# Recognizing a Strand of a PRC-Barrel Domain

A glutamate sits on an exposed β-strand of the target, offering a partner both its backbone and its long, charged side chain. The target is a PRC-barrel domain-containing protein from Candidatus Magasanikbacteria. All structures and binding effects described here came from computational prediction, and none from a laboratory experiment.

Target sequence: MRPLAVHELHNRTVITQAGSKLGSLKDVVIDVDSGRVLQYCVKQGLLPGQELLIGADAVIEISDDAIVVKDAIVPVATTAAIA

Starting 94-residue minibinder: HLSRKEVERLSARAHKRILKLLRKYGETFPLIAGDADVEARTITIEAQAKDVRGIEKKMDRLKRDVEEVIKNMRFRVEGAIPLGNIVVITIILL

Structure prediction before any mutation:
């Protein structure tokens, strides 16, 4: 068990297993009945209009430096630009 | 005719309400990207499911929920399409 205050996650870098930076953590959505984390809200850029919502099951590890998510998670905005 | 500042305010309000709705979809769509583009007067939602099974039903449900959230906010859904396991919803300022 590794307790962490949600405030300590604010602005933590979110990366994929392969090392691609998705953005910085801005918020956490919890289920108030169970206390479980449901989603991580990630800001991709400086503008408030670019956000990712990452389901809790996609998070592999929360380290001191980063929140690491599965490689299968591809930012939809980045995918559109690549295509 | 709306000023840039008014467009920014309307877009921010709609995007915030849409993002709040989308927080209920974390299981259905493990990855959701929202992009509010003030210049284009659009909000784009790209919601990625785990696989293609039932993607049209997931899209229809999400589309209806988005339409309900924005119905009094001077926006409408311009389109909703599935691209494999990804649902793309485009929303425009009226």
């Amino acid at each position: 068990m590794r307790p962490l205050a949600v405030h300590e996650l604010h602005n933590r870098t979110v990366i994929t297993q392969a090392g691609s930076k998705l953005g910085s953590l801005k918020d956490v959505v919890i289920d108030v009945d169970s206390g479980r984390v449901l989603q991580y809200c990630v800001k991709q850029g400086l503008l408030p209009g670019q956000e990712l919502l990452i389901g809790a099951d996609a998070v592999i590890e929360i380290s001191d430096d980063a929140i690491v998510v599965k490689d299968a998670i591809v930012p939809v905005a980045t995918t559109a630009a690549i295509a | 005719h709306l000023s840039r500042k008014e467009v920014e305010r309307l877009s921010a309000r709609a995007h915030k309400r849409i993002l709040k709705l989308l927080r209920k979809y974390g299981e259905t769509f493990p990855l959701i990207a929202g992009d509010a583009d003030v210049e284009a007067r659009t909000i784009t939602i790209e919601a990625q499911a785990k696989d293609v099974r039932g993607i049209e039903k997931k899209m229809d449900r999400l589309k209806r929920d988005v339409e309900e959230v924005i119905k009094n906010m001077r926006f409408r859904v311009e389109g909703a399409i599935p691209l494999g396991n990804i649902v793309v919803i485009t929303i425009i300022l009226l």

Initially, the binder's first strand and preceding loop paired with the backbone of target G49, E51, L53 and G55, while its first helix lay against target V29, Q39, E51 and L53. Each mutant carried two binder substitutions and was compared with the baseline, the best design so far.

## 1. R23A and A33V

The predicted call for R23A with A33V was greatly reduced binding. Binder R23, in the first helix, had packed against target V29, while strand residue A33 only grazed target E51, L52 and V76. The mutant had no reliable pose, so lost reach at 23 and crowding at 33 remained conjectures.

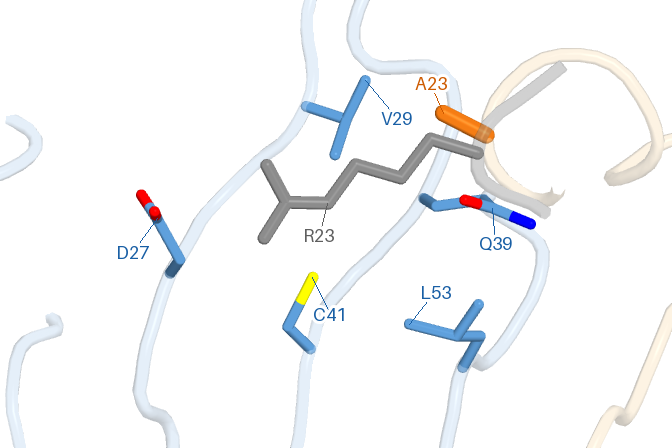
R23A near target D27, V29 and Q39, with the old side chain gray, the new one orange and target residues blue. Each close-up shows one of several predicted models, with close polar atoms joined by dashes; the description keeps to bonds found in a majority of the models.

## 2. R23E and I32V

With R23E and I32V, the binder was predicted to hold the target far more loosely. Binder I32 had both paired with and packed against target L53. No dependable complex emerged. Valine offers less nonpolar surface, and glutamate at 23 might have been repelled by target D27.

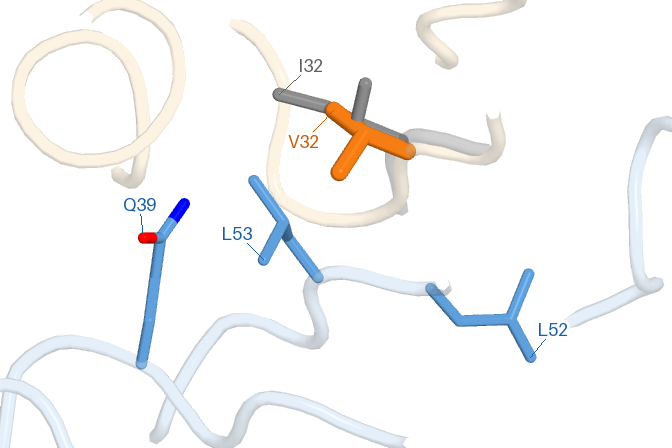
I32V laid onto the earlier pose, beside target Q39, L52 and L53.

## 3. E46V and Q48L

E46V with Q48L read as a large loss in predicted affinity. On the binder's second strand, E46 had rested against target V76, and Q48 had brushed target A72 and V74. Greasier side chains might seem suited to such neighbors, but the model could not place this mutant confidently, and the cause stayed unclear.

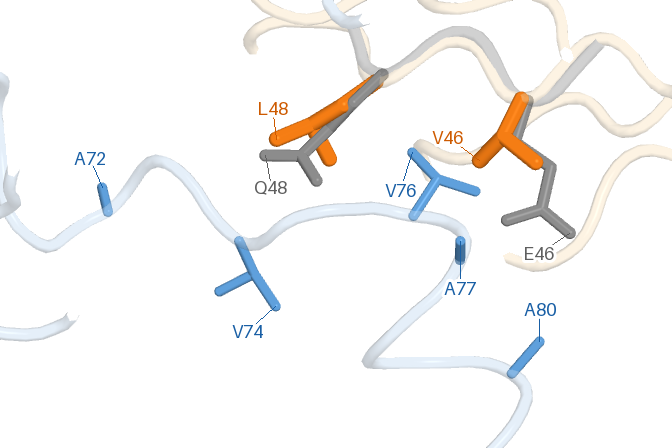
E46V and Q48L laid onto the earlier pose, near target A72, V74 and V76.

## 4. H15Y and G34L

The H15Y/G34L mutant was judged better in predicted binding and became the baseline. Helix residue H15 had touched target G49. Tyrosine kept that contact, packed against target E51, and hydrogen-bonded to E51 and the backbone of Q50 and E51. Its longer, hydroxyl-tipped ring appeared to suit this polar edge.

Binder L34 preserved glycine's backbone bond to target E51 and may have steadied the strand. Elsewhere, binder D35 gained a hydrogen bond to target Q50, and binder I86 met target T79. Neither substitution could be credited alone.

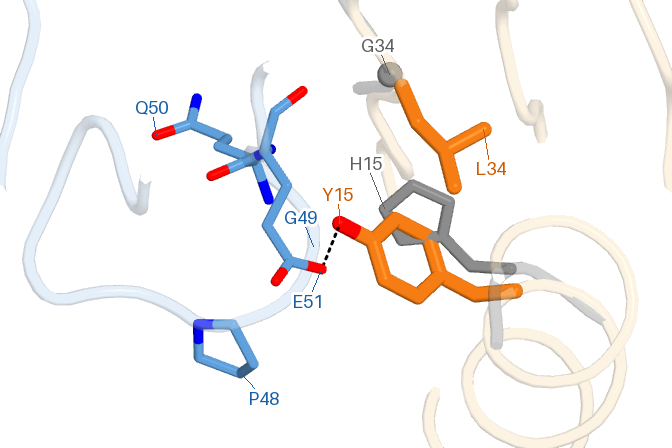
H15Y and G34L beside target G49, Q50 and E51.

## 5. L22P and L34P

L22P with L34P was expected to bind far more weakly than the baseline. Binder L22 had packed on target L53 and hydrogen-bonded through its backbone to Q39, while binder L34 paired with target E51. No trustworthy pose remained. Proline lacks an amide hydrogen and could have disrupted both helix and strand.

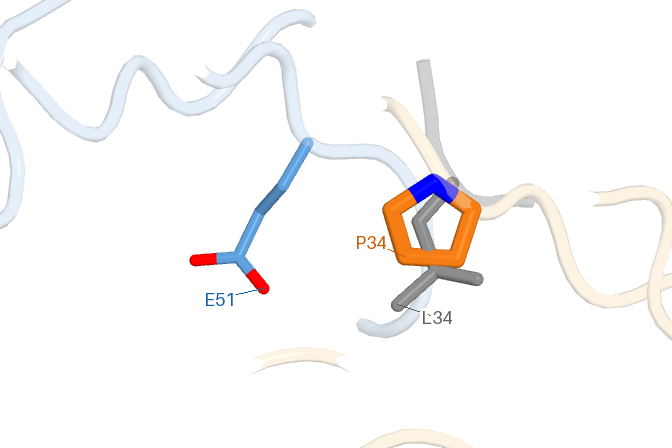
L34P laid onto the earlier pose, opposite target E51.

## 6. E46D and L83E

With E46D and L83E, the modelled interaction gained strength, and both were carried forward. The shorter acid at binder position 46 exchanged packing on target V76 for a hydrogen bond to the hydroxyl-bearing T79. Binder position 83, on the third strand, had no persistent target contact before or after. Binder A33 and I86 lost their packing on target V76 and T79, respectively, so the contacts explained the gain only in part.

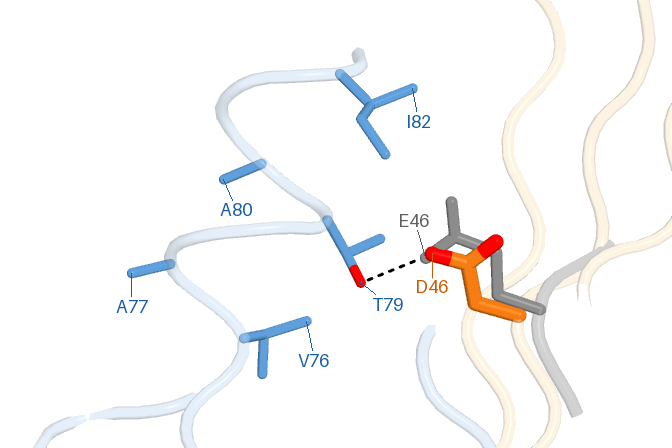
E46D near target V76, T79 and A80.

## 7. L19I and P30K

For L19I with P30K, the prediction was sharply reduced binding. In the baseline, helix residue L19 packed on target L53, and loop residue P30 made a backbone bond to target G55. The mutant's placement was uncertain. β-Branching may have strained the helix, or lysine may have loosened the loop.

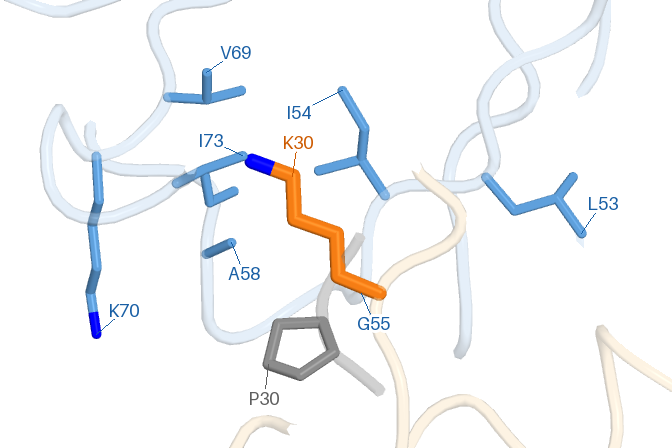
P30K laid onto the earlier pose, near target I54, G55 and I73.

## 8. Y25A and P30A

Once Y25A and P30A were introduced, the modelled binder held the target more loosely. Loop position 25 lost its faint contact with target Q39, although A30 still bonded to target G55. The pose shifted: binder L22 left target L53, while binder R23 packed there and formed a salt bridge with target D27. A more flexible loop may have permitted this rearrangement.

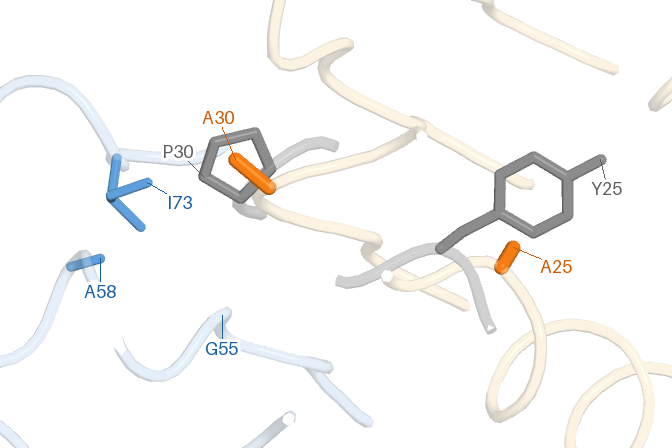
P30A and Y25A, with target G55, A58 and I73.

## 9. R23K and L34F

R23K with L34F pointed to a loss in predicted affinity. Binder K23 retained the packing on target V29 and added a salt bridge to D27, while binder F34 kept the backbone bond to target E51. The contacts did not explain the decline, though exposed salt bridges often barely repay the cost of displacing water.

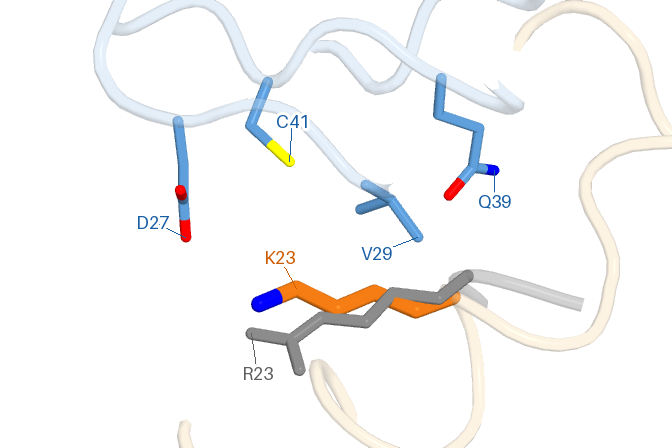
R23K beside target D27 and V29.

## 10. Y15F and I32H

The computed binding of Y15F with I32H was judged far worse, and no convincing pose was found. Phenylalanine lacked the hydroxyl available to binder Y15 for bonding with target Q50 and E51. Histidine at binder position 32 put a polar ring where isoleucine had covered target L53. Either could have been responsible.

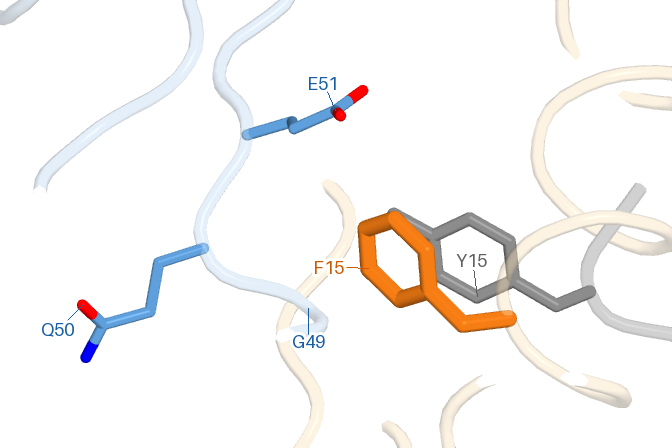
Y15F near target G49, Q50 and E51.

## 11. L22I and A36G

The L22I/A36G mutant was expected to show weaker binding than the baseline. Binder I22 still packed on target L53 but lost the backbone hydrogen bond to Q39. Binder G36 kept its pairing with target G49. The missing bond, or a floppier strand end, plausibly accounted for the difference.

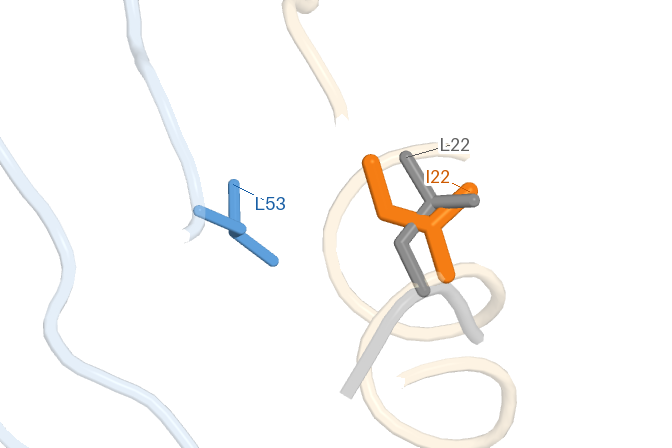
L22I against target L53.

## 12. G26P and L31A

The predicted interaction strengthened with G26P and L31A, giving a new baseline. In the binder's loop, G26 had only skimmed target Q39 and G55, whereas proline packed on L38 and Q39 and probably stiffened the turn. On the strand, A31 gave up leucine's contact with target L52 but kept I73. Binder Q48 also gained a hydrogen bond to the backbone of target A72, perhaps reflecting a closer fit.

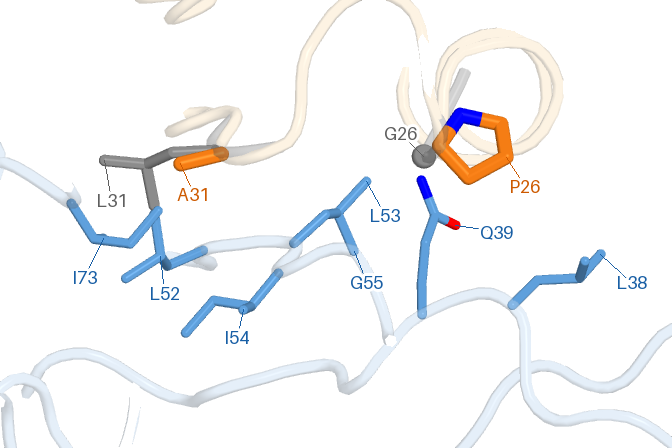
L31A and G26P among target L38, Q39, L52 and I73.

## 13. A33T and L34Q

The predicted call for A33T with L34Q was reduced binding. Binder A33 packed on target V76 in this baseline, but threonine merely grazed E51 and L52. Binder Q34 maintained the backbone bond to target E51. Binder D35 gained packing on target Q50, while binder L22 lost L53. Added polarity may have suited this stretch of strand poorly.

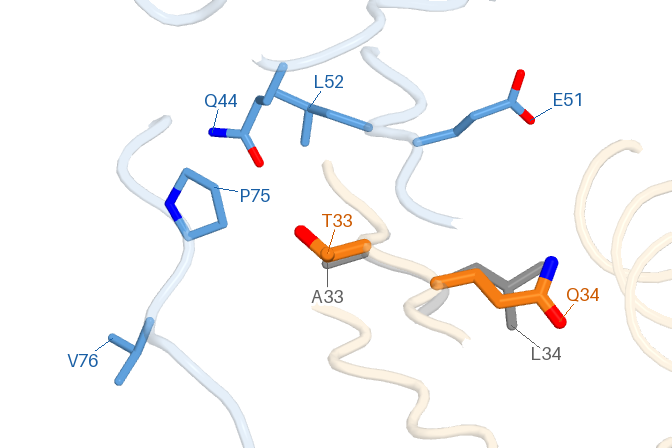
A33T and L34Q near target E51, L52 and V76.

## 14. L19R and I32W

With L19R and I32W, the binder was modelled as binding far more loosely, without a credible pose. Both binder positions had met target L53, 19 through its side chain and 32 through its backbone. Arginine brought charge to a nonpolar patch, and tryptophan may have been too bulky for the strands to pair.

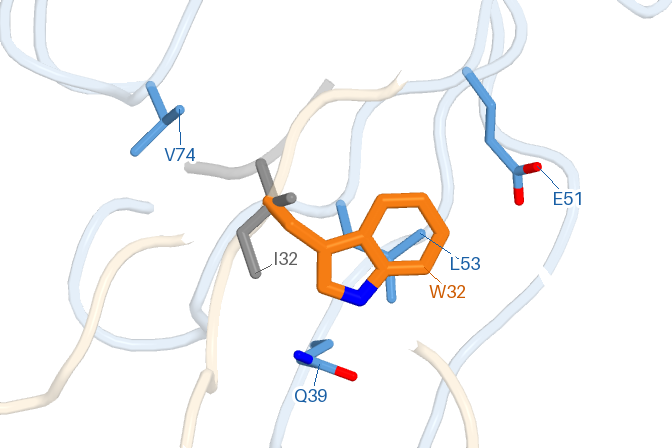
I32W near target Q39, E51 and L53.

## 15. Y25E and A31V

Y25E with A31V amounted to a loss in computed affinity. Binder position 25 again lost its light touch on target Q39. Binder V31 packed on target I73 as alanine had, and binder I32 regained packing on target L53. The contacts gave no clear explanation, although both mutants lacking Y25 had fared worse.

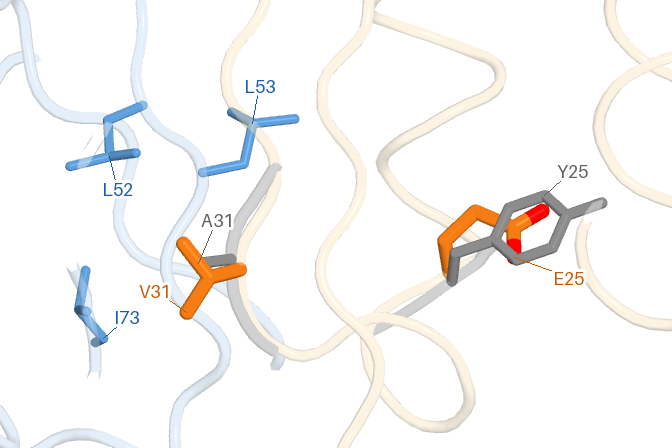
A31V and Y25E, with target L52, L53 and I73.

## 16. L19F and D35R

The L19F/D35R mutant was judged better in predicted binding, and both substitutions were kept. Binder L19 had packed on target L53 alone, whereas phenylalanine spanned C41, E51 and L53, its flat ring apparently suiting that face of the sheet. Binder position 35 traded a hydrogen bond with target Q50 for packing on the terminal A83. Binder L22 lost its contact with target L53.

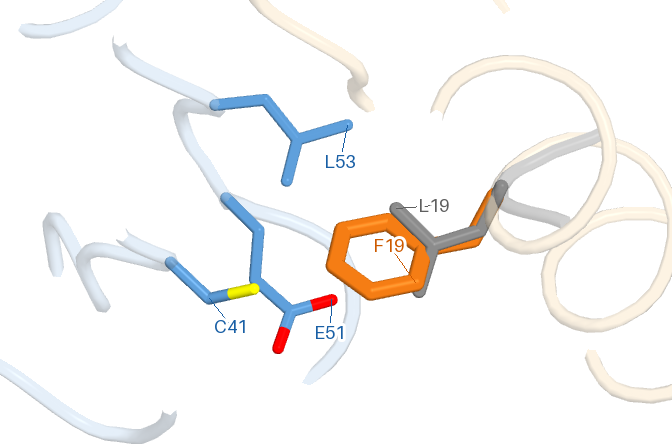
L19F against target C41, E51 and L53.

## The final design

Mutant 16 was the best overall, with a confidently modelled interface and far better predicted binding than the start. It carried H15Y, L19F, G26P, L31A, G34L, D35R, E46D and L83E.

Final sequence: HLSRKEVERLSARAYKRIFKLLRKYPETFPAIALRADVEARTITIDAQAKDVRGIEKKMDRLKRDVEEVIKNMRFRVEGAIPEGNIVVITIILL

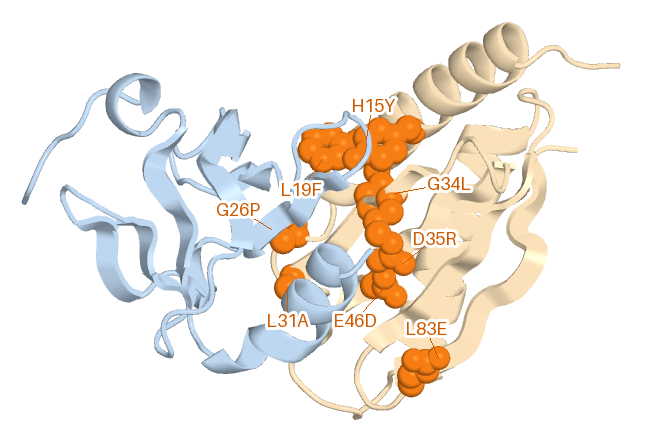
The final complex, with the target pale blue, the binder pale orange and side chains that differ from the start as orange spheres.

## What the target wants

Because substitutions came in pairs, individual preferences remained inferences. The predictions favored an unbroken backbone pairing of binder positions 30, 32, 34 and 36 with target G55, L53, E51 and G49. Along it, they favored proline at 30, small side chains at 31 and 33, isoleucine at 32 and leucine at 34.

From the binder's helix and loop, they favored a hydrogen-bonding aromatic at 15 for target Q50 and E51, a nonpolar ring at 19 over C41 and L53, leucine at 22 by Q39, arginine at 23 on V29, and proline at 26 against L38. Binder Q48 and I86 completed the interface around target A72, I73 and V76, with R35 reaching A83.

The predictions disfavored proline within the contacting helix or paired strand, charge or β-branching at 19, replacement of Y25 or I32, and nonpolar residues at 46 and 48 together. A new salt bridge to target D27 was not enough to improve either mutant that formed it.